Interviewer: How does an antibody grip a surface made largely of alanine, glycine and polar side chains, with so little large hydrophobic chemistry to hold? That is the problem at this site on the type 4 fimbrial biogenesis protein PilX N-terminal domain-containing protein from a Deltaproteobacteria bacterium.

The target is: MTAIGLLSIVLLGTAVGADRATRFTEYSKTAATALTLVQDESEQLMAAAAGSAALAAGAHGDASNPITSTGAAGGTYTRTWTVTSNSPTAGLLSINVQVAWNLYGSDYNVNQVVIRCTSAC

The starting antibody Fv is: VH: EVQLVESGGGLVQPGGSLRLSCVASGFNIRYYFMNWVRQAPGKGLEWLSYINVAGTIIYYADSVKGRFTISRDNAKNSMYLQMNSLRAEDTAVYYCVRITFVNTDYGTVPKMDSWGQGTLVTVSS VL: DIVMTQSPLSLPVTPGEPASISCRSSQSLLDNGVTLLDWYLQKPGQSPQLLIYLVSNRDSGVPDRFSGSGSGTDFTLKISRVEAEDVGVYYCMQQDPPYTFGQGTRLEIK

Predicted starting complex, target first:
């Protein structure tokens, strides 16, 4: 009886540890994907021509949200960005690019703030 | 069918507080920016606030900044508006509104595509 | 906040006639080469719907009889030939947060 009790405790502890490791690995994989999506949009916004509506002040997002790891429709990631004109100073744009997703019932997000000149750089 | 149902409106005295709720159905709010917009009796629309998908970026109209707080609970598919220090001019129908983004030749633009039926808030002595 | 002022506030129109609605902003809506002005229509008993984005671009499904123009602080929505289905309240809205609407123009068939 004592040996069966100790074995049961060890097996439950091992199962909990394996489950937590699997969830952490999946979080790391999805977070890496989310960071790639953030970086891809940040690079596009940094390269965008003046007069692009994607650089106007206010809220923006992919029209096909939720998106896949490649930006196509039908995924689990939501990519949005918010543009603040004249931030931190006049003539600059401050852009917060965010990707949000839900994993195992919890909401996660990653962000990158980039700053670019308007047309006068 | 996309639906937004507001609740929590009522009669309240000046200086009082009220908490509005918006419950969504037919879609998952975690994918959308959400807004509050109000319409005073016989008047036009006044945008109040939006909250991004993660709840980390929030903006308020100057008329309510410091008095109103927008929040969301994506697990409950719900959005809220906490209204403090209410004034007579806050009397209005309050709408919960979803934003989507549409592609254009110039990038994406926001669209307020789905509105609730509204809940009436009356601020009166 | 940017104040949006519409005129007229009430616009009775005979069917088949043109209609014109003005919108003025308290400051320029030009932002990084893009002018941040939209038009919404709220038909009776319905939610507002987007008509015109970025001054002059019709949203998908909006009839050709709707057109927008303007720059800086002065904007106009025109309906070349008003139909019965066009009845409702027209709002201009500026997209630089915080978003602001005009007071609305109620278009009615007389």
């Amino acid at each position: 009886m004592t040996a069966i009790g100790l074995l049961s405790i060890v097996l439950l502890g091992t199962a909990v540890g394996a489950d937590r490791a699997t969830r952490f690995t999946e979080y790391s994989k999805t977070a890496a994907t989310a960071l790639t999506l953030v970086q891809d949009e940040s690079e596009q916004l940094m390269a965008a021509a003046a007069g692009s509506a994607a650089l106007a002040a206010g809220a923006h997002g992919d029209a096909s949200n939720p998106i896949t790891s490649t930006g196509a429709a039908g995924g689990t990631y939501t990519r949005t960005w918010t543009v603040t004109s004249n931030s931190p100073t006049a003539g600059l744009l401050s852009i917060n690019v965010q990707v949000a997703w839900n994993l195992y019932g919890s909401d996660y997000n990653v962000n990158q703030v980039v700053i670019r000149c308007t047309s006068a750089c | 069918e996309v639906q937004l149902v507001e609740s929590g409106g009522g009669l309240v005295q000046p200086g009082g507080s009220l908490r509005l709720s918006c419950v969504a159905s037919g879609f998952n709010i975690r994918y959308y920016f959400m807004n509050w917009v109000r319409q005073a009796p016989g008047k036009g629309l006044e945008w109040l606030s939006y909250i991004n998908v993660a709840g980390t970026i929030i903006y308020y109209a100057d008329s309510v900044k410091g008095r109103f707080t927008i929040s969301r609970d994506n697990a409950k598919n719900s959005m809220y508006l906490q209204m403090n220090s209410l004034r007579a001019e806050d009397t209005a129908v309050y709408y919960c509104v979803r934003i989507t983004f549409v592609n254009t030749d110039y990038g994406t633009v926001p669209k307020m595509d789905s509105w609730g039926q509204g809940t009436l808030v009356t601020v009166s002595s | 906040d940017i104040v949006m002022t519409q005129s007229p506030l009430s616009l009775p129109v005979t069917p088949g006639e043109p209609a014109s609605i003005s919108c003025r902003s308290s400051q320029s809506l030009l932002d990084n080469g893009v002018t941040l002005l939209d038009w919404y229509l709220q038909k009776p008993g319905q939610s507002p719907q987007l008509l015109i984005y970025l001054v002059s671009n019709r949203d998908s499904g909006v009839p050709d009889r709707f057109s927008g123009s303007g720059s800086g602080t002065d904007f106009t929505l025109k309906i070349s030939r008003v139909e019965a289905e066009d009845v409702g309240v027209y709002y201009c809205m500026q997209q630089d947060p915080p978003y602001t609407f005009g007071q609305g123009t109620r278009l009615e068939i007389k």

Designer: It has to work with shallow packing and hydrogen bonds, across strands, loops and a little helix. Every structure and binding effect here is a computer prediction, not a measurement. Numbering runs sequentially along each chain, and antibody residues are marked VH or VL.

Interviewer: We compare each mutant with the reference, the best design so far. What does VH T56Y do?

Designer: It is expected to be a weaker binder. This CDR-H2 threonine hydrogen-bonds to target Q98. Tyrosine also bonds to Q98, lies against it and reaches target N111, while VL L36 loses target A56. The ring may be awkward to accommodate despite its added contacts.

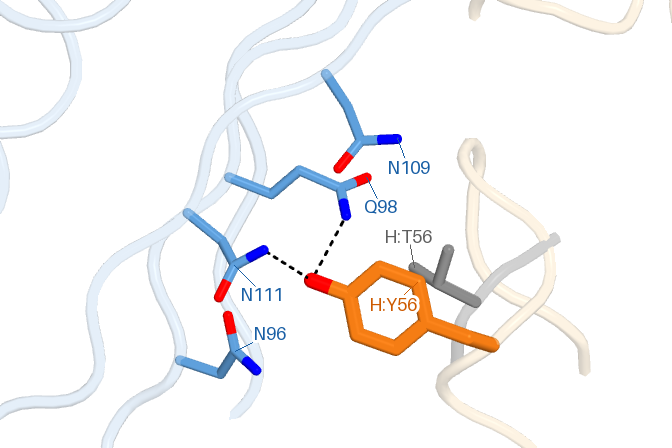
VH T56Y near target Q98 and N111, with the old side chain gray, the new one orange and target residues blue. Here and below, any dashes link polar atoms that lie close in one sampled model; some don't hold up in repeat predictions, and the text doesn't count them.

Interviewer: And VH A54R, in the same loop?

Designer: The prediction is again a weaker binder. Alanine rests against target N109. Arginine stretches across target Q98, A100 and D107 through N109, adding hydrogen bonds and a salt bridge to D107. Those contacts don't explain the loss, though desolvating and ordering a long charged side chain may cost more than they return.

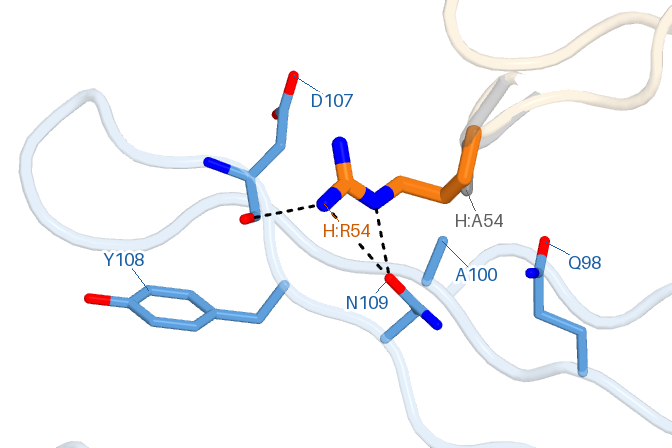
VH A54R with target Q98, A100, D107, Y108 and N109.

Interviewer: What about VH I57V?

Designer: That mutant is expected to bind more weakly. The CDR-H2 isoleucine spans target T82 and N96, whereas valine, a carbon shorter, reaches only T82. VH N103 also loses target A63. The extra reach appears useful.

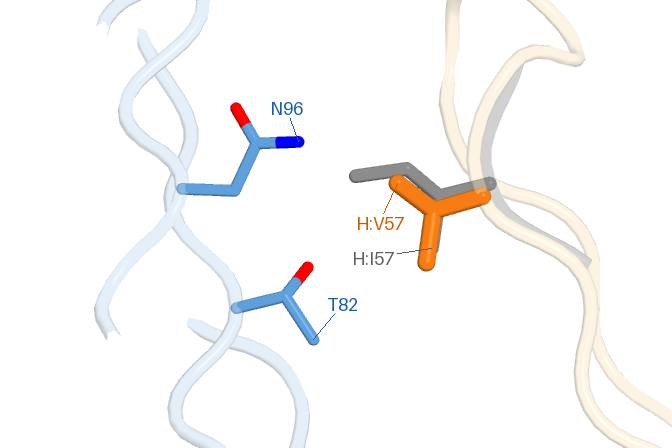
VH I57V beside target T82 and N96.

Interviewer: How does VH V53M/VL V34L fare?

Designer: It is expected to be a much weaker binder. In the reference, VH V53 in CDR-H2 touches target T78, and VL V34 in CDR-L1 touches target A53. The mutant cannot be placed reliably on the target. Larger side chains may crowd these spots, but neither mutation can be blamed individually.

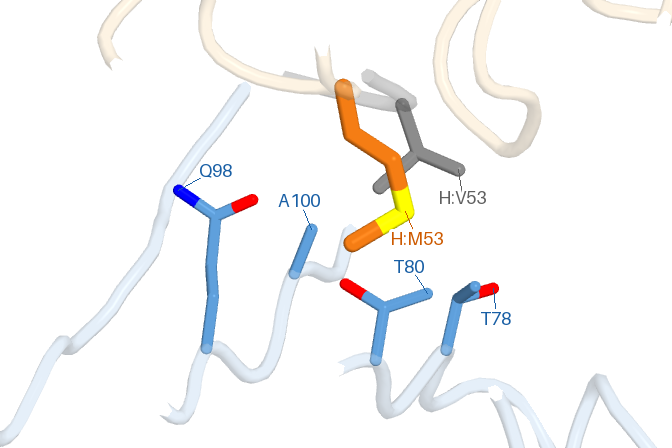
VH V53M with target T78, T80, Q98 and A100.

Interviewer: What happens with VH T56L?

Designer: A much weaker binder is expected, with no dependable model of the complex. Leucine cannot replace threonine's side-chain hydrogen bond to target Q98. Since tyrosine keeps such a bond and suffers less, I infer that this position prefers a hydroxyl on a small side chain.

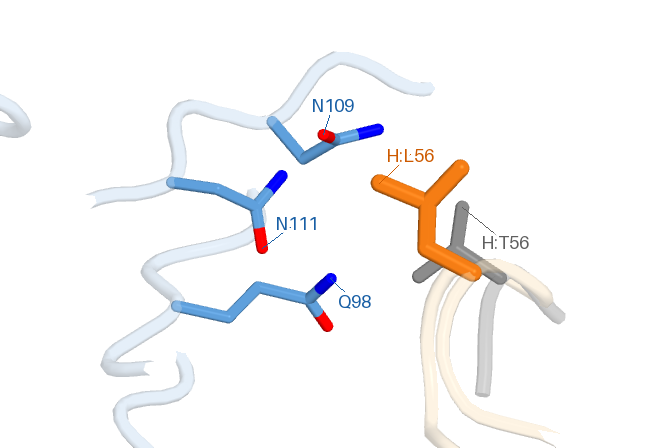
VH T56L near target Q98, N109 and N111.

Interviewer: And VH R30K/Y106S?

Designer: Predicted binding is about the same, so the reference stays. In CDR-H1, arginine contacts target N102 and forms a salt bridge with D107, while lysine only grazes target T78 and N102. In CDR-H3, serine keeps tyrosine's backbone bond to target A53, adds one to A54 and trades packing on A53 for S52. Gains and losses may cancel, but the pair doesn't separate them.

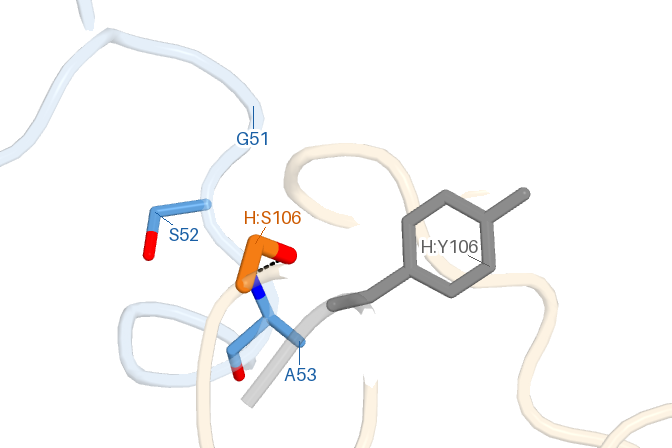
VH Y106S beside target G51, S52 and A53.

Interviewer: What does VH N52L give?

Designer: A binder expected to be weaker. The CDR-H2 asparagine hydrogen-bonds to target Q98, while leucine merely brushes target A59, T80 and T82. It seems to surrender a polar partner for very little packing.

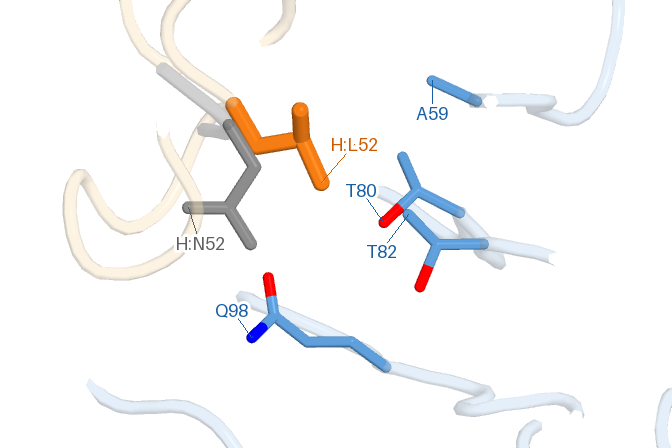
VH N52L with target A59, T80, T82 and Q98.

Interviewer: And VH F33H?

Designer: This is expected to be a much weaker binder. The CDR-H1 phenylalanine lies against target A59 and T80, and with histidine no trustworthy binding arrangement emerges. A smaller, more polar ring probably suits their methyl groups less well.

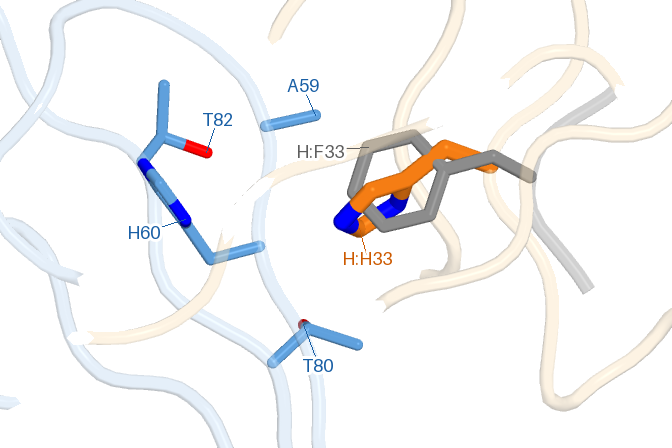
VH F33H laid onto the earlier design's pose, near target A59, H60, T80 and T82.

Interviewer: What about VL N32Q?

Designer: It is expected to be a stronger binder and becomes the reference. The CDR-L1 asparagine makes a backbone-to-backbone bond with target G51. Glutamine hydrogen-bonds to the target backbone at G51, A53 and T118 and nestles against G51, L55 and A56, although VL L36 loses target A56. The added methylene plausibly helps the amide reach backbone left accessible by small side chains.

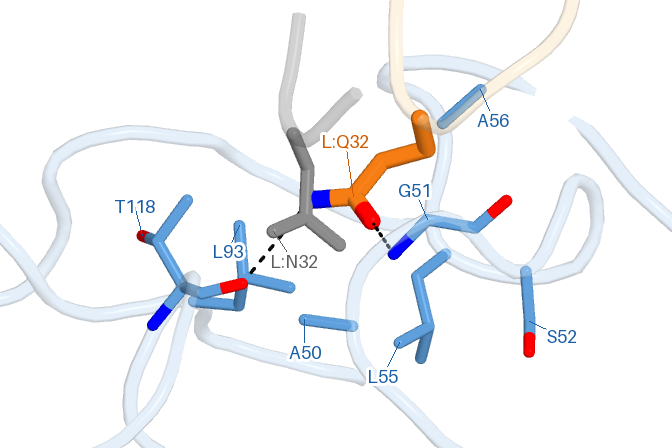
VL N32Q with target G51, L55, A56 and T118.

Interviewer: On that background, what does VH V102T/VL Q95K do?

Designer: The expectation is a stronger binder, so both mutations carry forward. In CDR-H3, valine skims target A63, and threonine has no consistent contact. In CDR-L3, glutamine has no consistent contact, and lysine just reaches target A57. Such marginal contacts don't explain the gain, and neither mutation can take the credit alone.

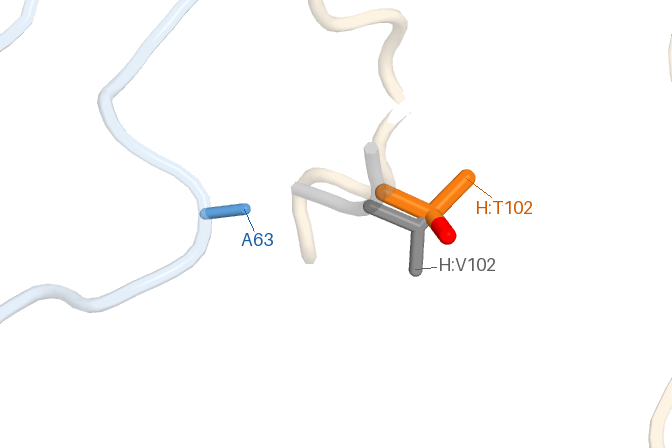
VH V102T near target A63.

Interviewer: And VL D31Y?

Designer: This mutant is expected to bind more strongly and takes over as the reference. The CDR-L1 aspartate touches target A56 and bonds to the backbone of A57. Tyrosine gives up that bond and covers target A53 and A56, whose methyl groups may suit a ring better than a charge.

Elsewhere, VH Y106 gains backbone hydrogen bonds to target S52 and A54, and VH V53 reaches target T80. VL Q32 loses its contacts with target L55, A56 and T118, so the benefit may reflect a wider resettling.

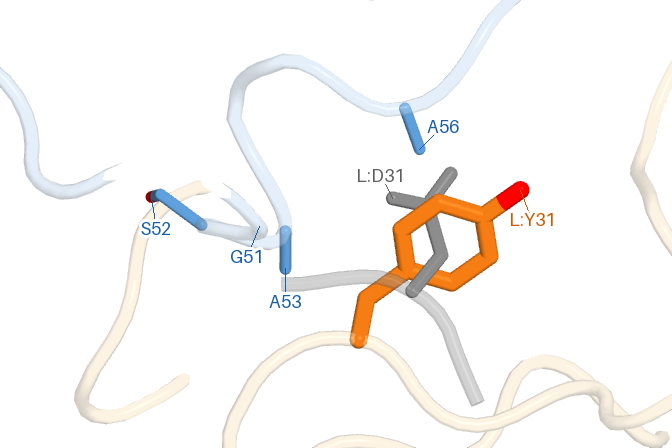
VL D31Y near target A53 and A56, with the old binder laid onto the new pose.

Interviewer: How about VH V109K?

Designer: A much weaker binder is predicted. This CDR-H3 valine only grazes target A53, yet lysine leaves the placement of the antibody uncertain. Direct contacts say little here. Perhaps a long, charged side chain disturbs the loop or fits poorly beside the target's alanines.

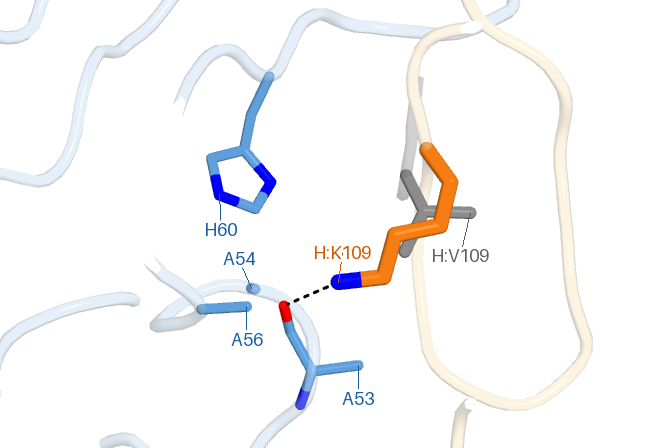
VH V109K with target A53, A54, A56 and H60.

Interviewer: What comes of VH G107W/VL V34E?

Designer: It is expected to be a weaker binder. In CDR-H3, tryptophan covers target A53 and A54, where glycine scarcely meets A54. But the VL glutamate loses valine's contact with target A53, and VH Y106 loses its backbone bonds to target S52 and A54. Either mutation, or both, could be responsible.

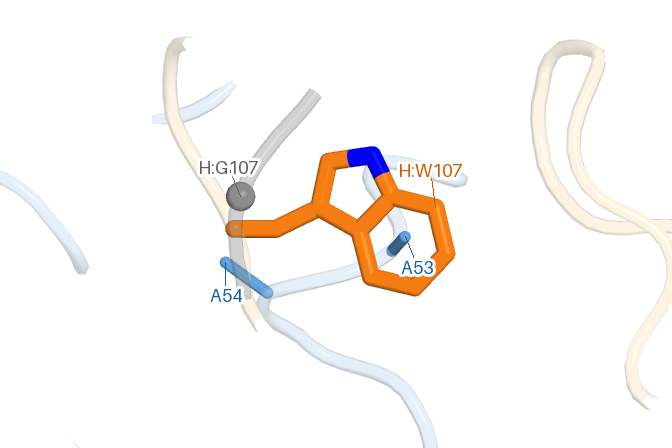
VH G107W beside target A53 and A54.

Interviewer: And VH Y106R?

Designer: That is expected to bind more weakly than the reference. Tyrosine's backbone bonds to target S52, A53 and A54, while arginine bonds and packs only with A53. Since serine keeps backbone bonds to both alanines in the earlier, roughly neutral pair, backbone placement may matter more than the ring itself.

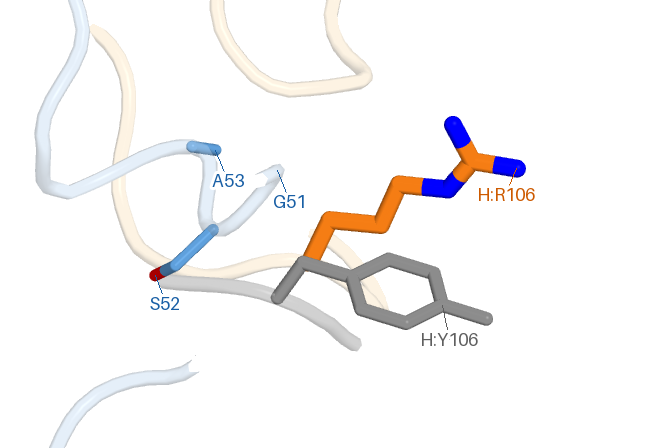
VH Y106R with target G51, S52 and A53.

Interviewer: Which design comes out best overall?

Designer: The one carrying VH V102T and VL D31Y/N32Q/Q95K. It is expected to be a much stronger binder than the start, and its interface is modelled with confidence.

Its sequence is: VH: EVQLVESGGGLVQPGGSLRLSCVASGFNIRYYFMNWVRQAPGKGLEWLSYINVAGTIIYYADSVKGRFTISRDNAKNSMYLQMNSLRAEDTAVYYCVRITFTNTDYGTVPKMDSWGQGTLVTVSS VL: DIVMTQSPLSLPVTPGEPASISCRSSQSLLYQGVTLLDWYLQKPGQSPQLLIYLVSNRDSGVPDRFSGSGSGTDFTLKISRVEAEDVGVYYCMQKDPPYTFGQGTRLEIK

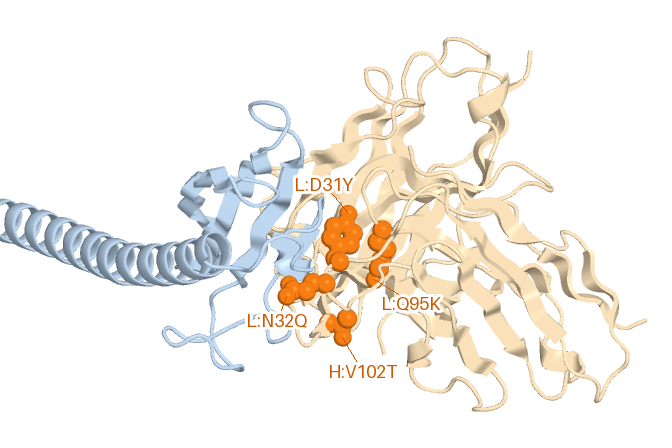
The final complex, with the target pale blue, the binder pale orange and side chains that differ from the start as orange spheres.

Interviewer: So what does this target want from a binder?

Designer: Along the target's strands, the predictions favor keeping the existing fit. That means a nonpolar ring at VH F33 against target A59 and T80, compact polar VH N52 and T56 for target Q98, a small VH A54, and the reach of VH I57 to target T82 and N96. VH R30, V53 and F101 also hold contacts, though no mutant isolates their worth.

Around the target's alanine-rich helix and loops, they favor an aromatic ring at VL 31, the longer amide at VL 32, and a CDR-H3 that presents the backbone of VH 106 for hydrogen bonding. VH T102 and VL K95 are supported only as a pair.

They disfavor leucine in place of the partners of target Q98, tyrosine at VH 56, histidine at VH 33, and long positive side chains at VH 54, 106 or 109. On this surface, added contacts alone do not promise stronger predicted binding.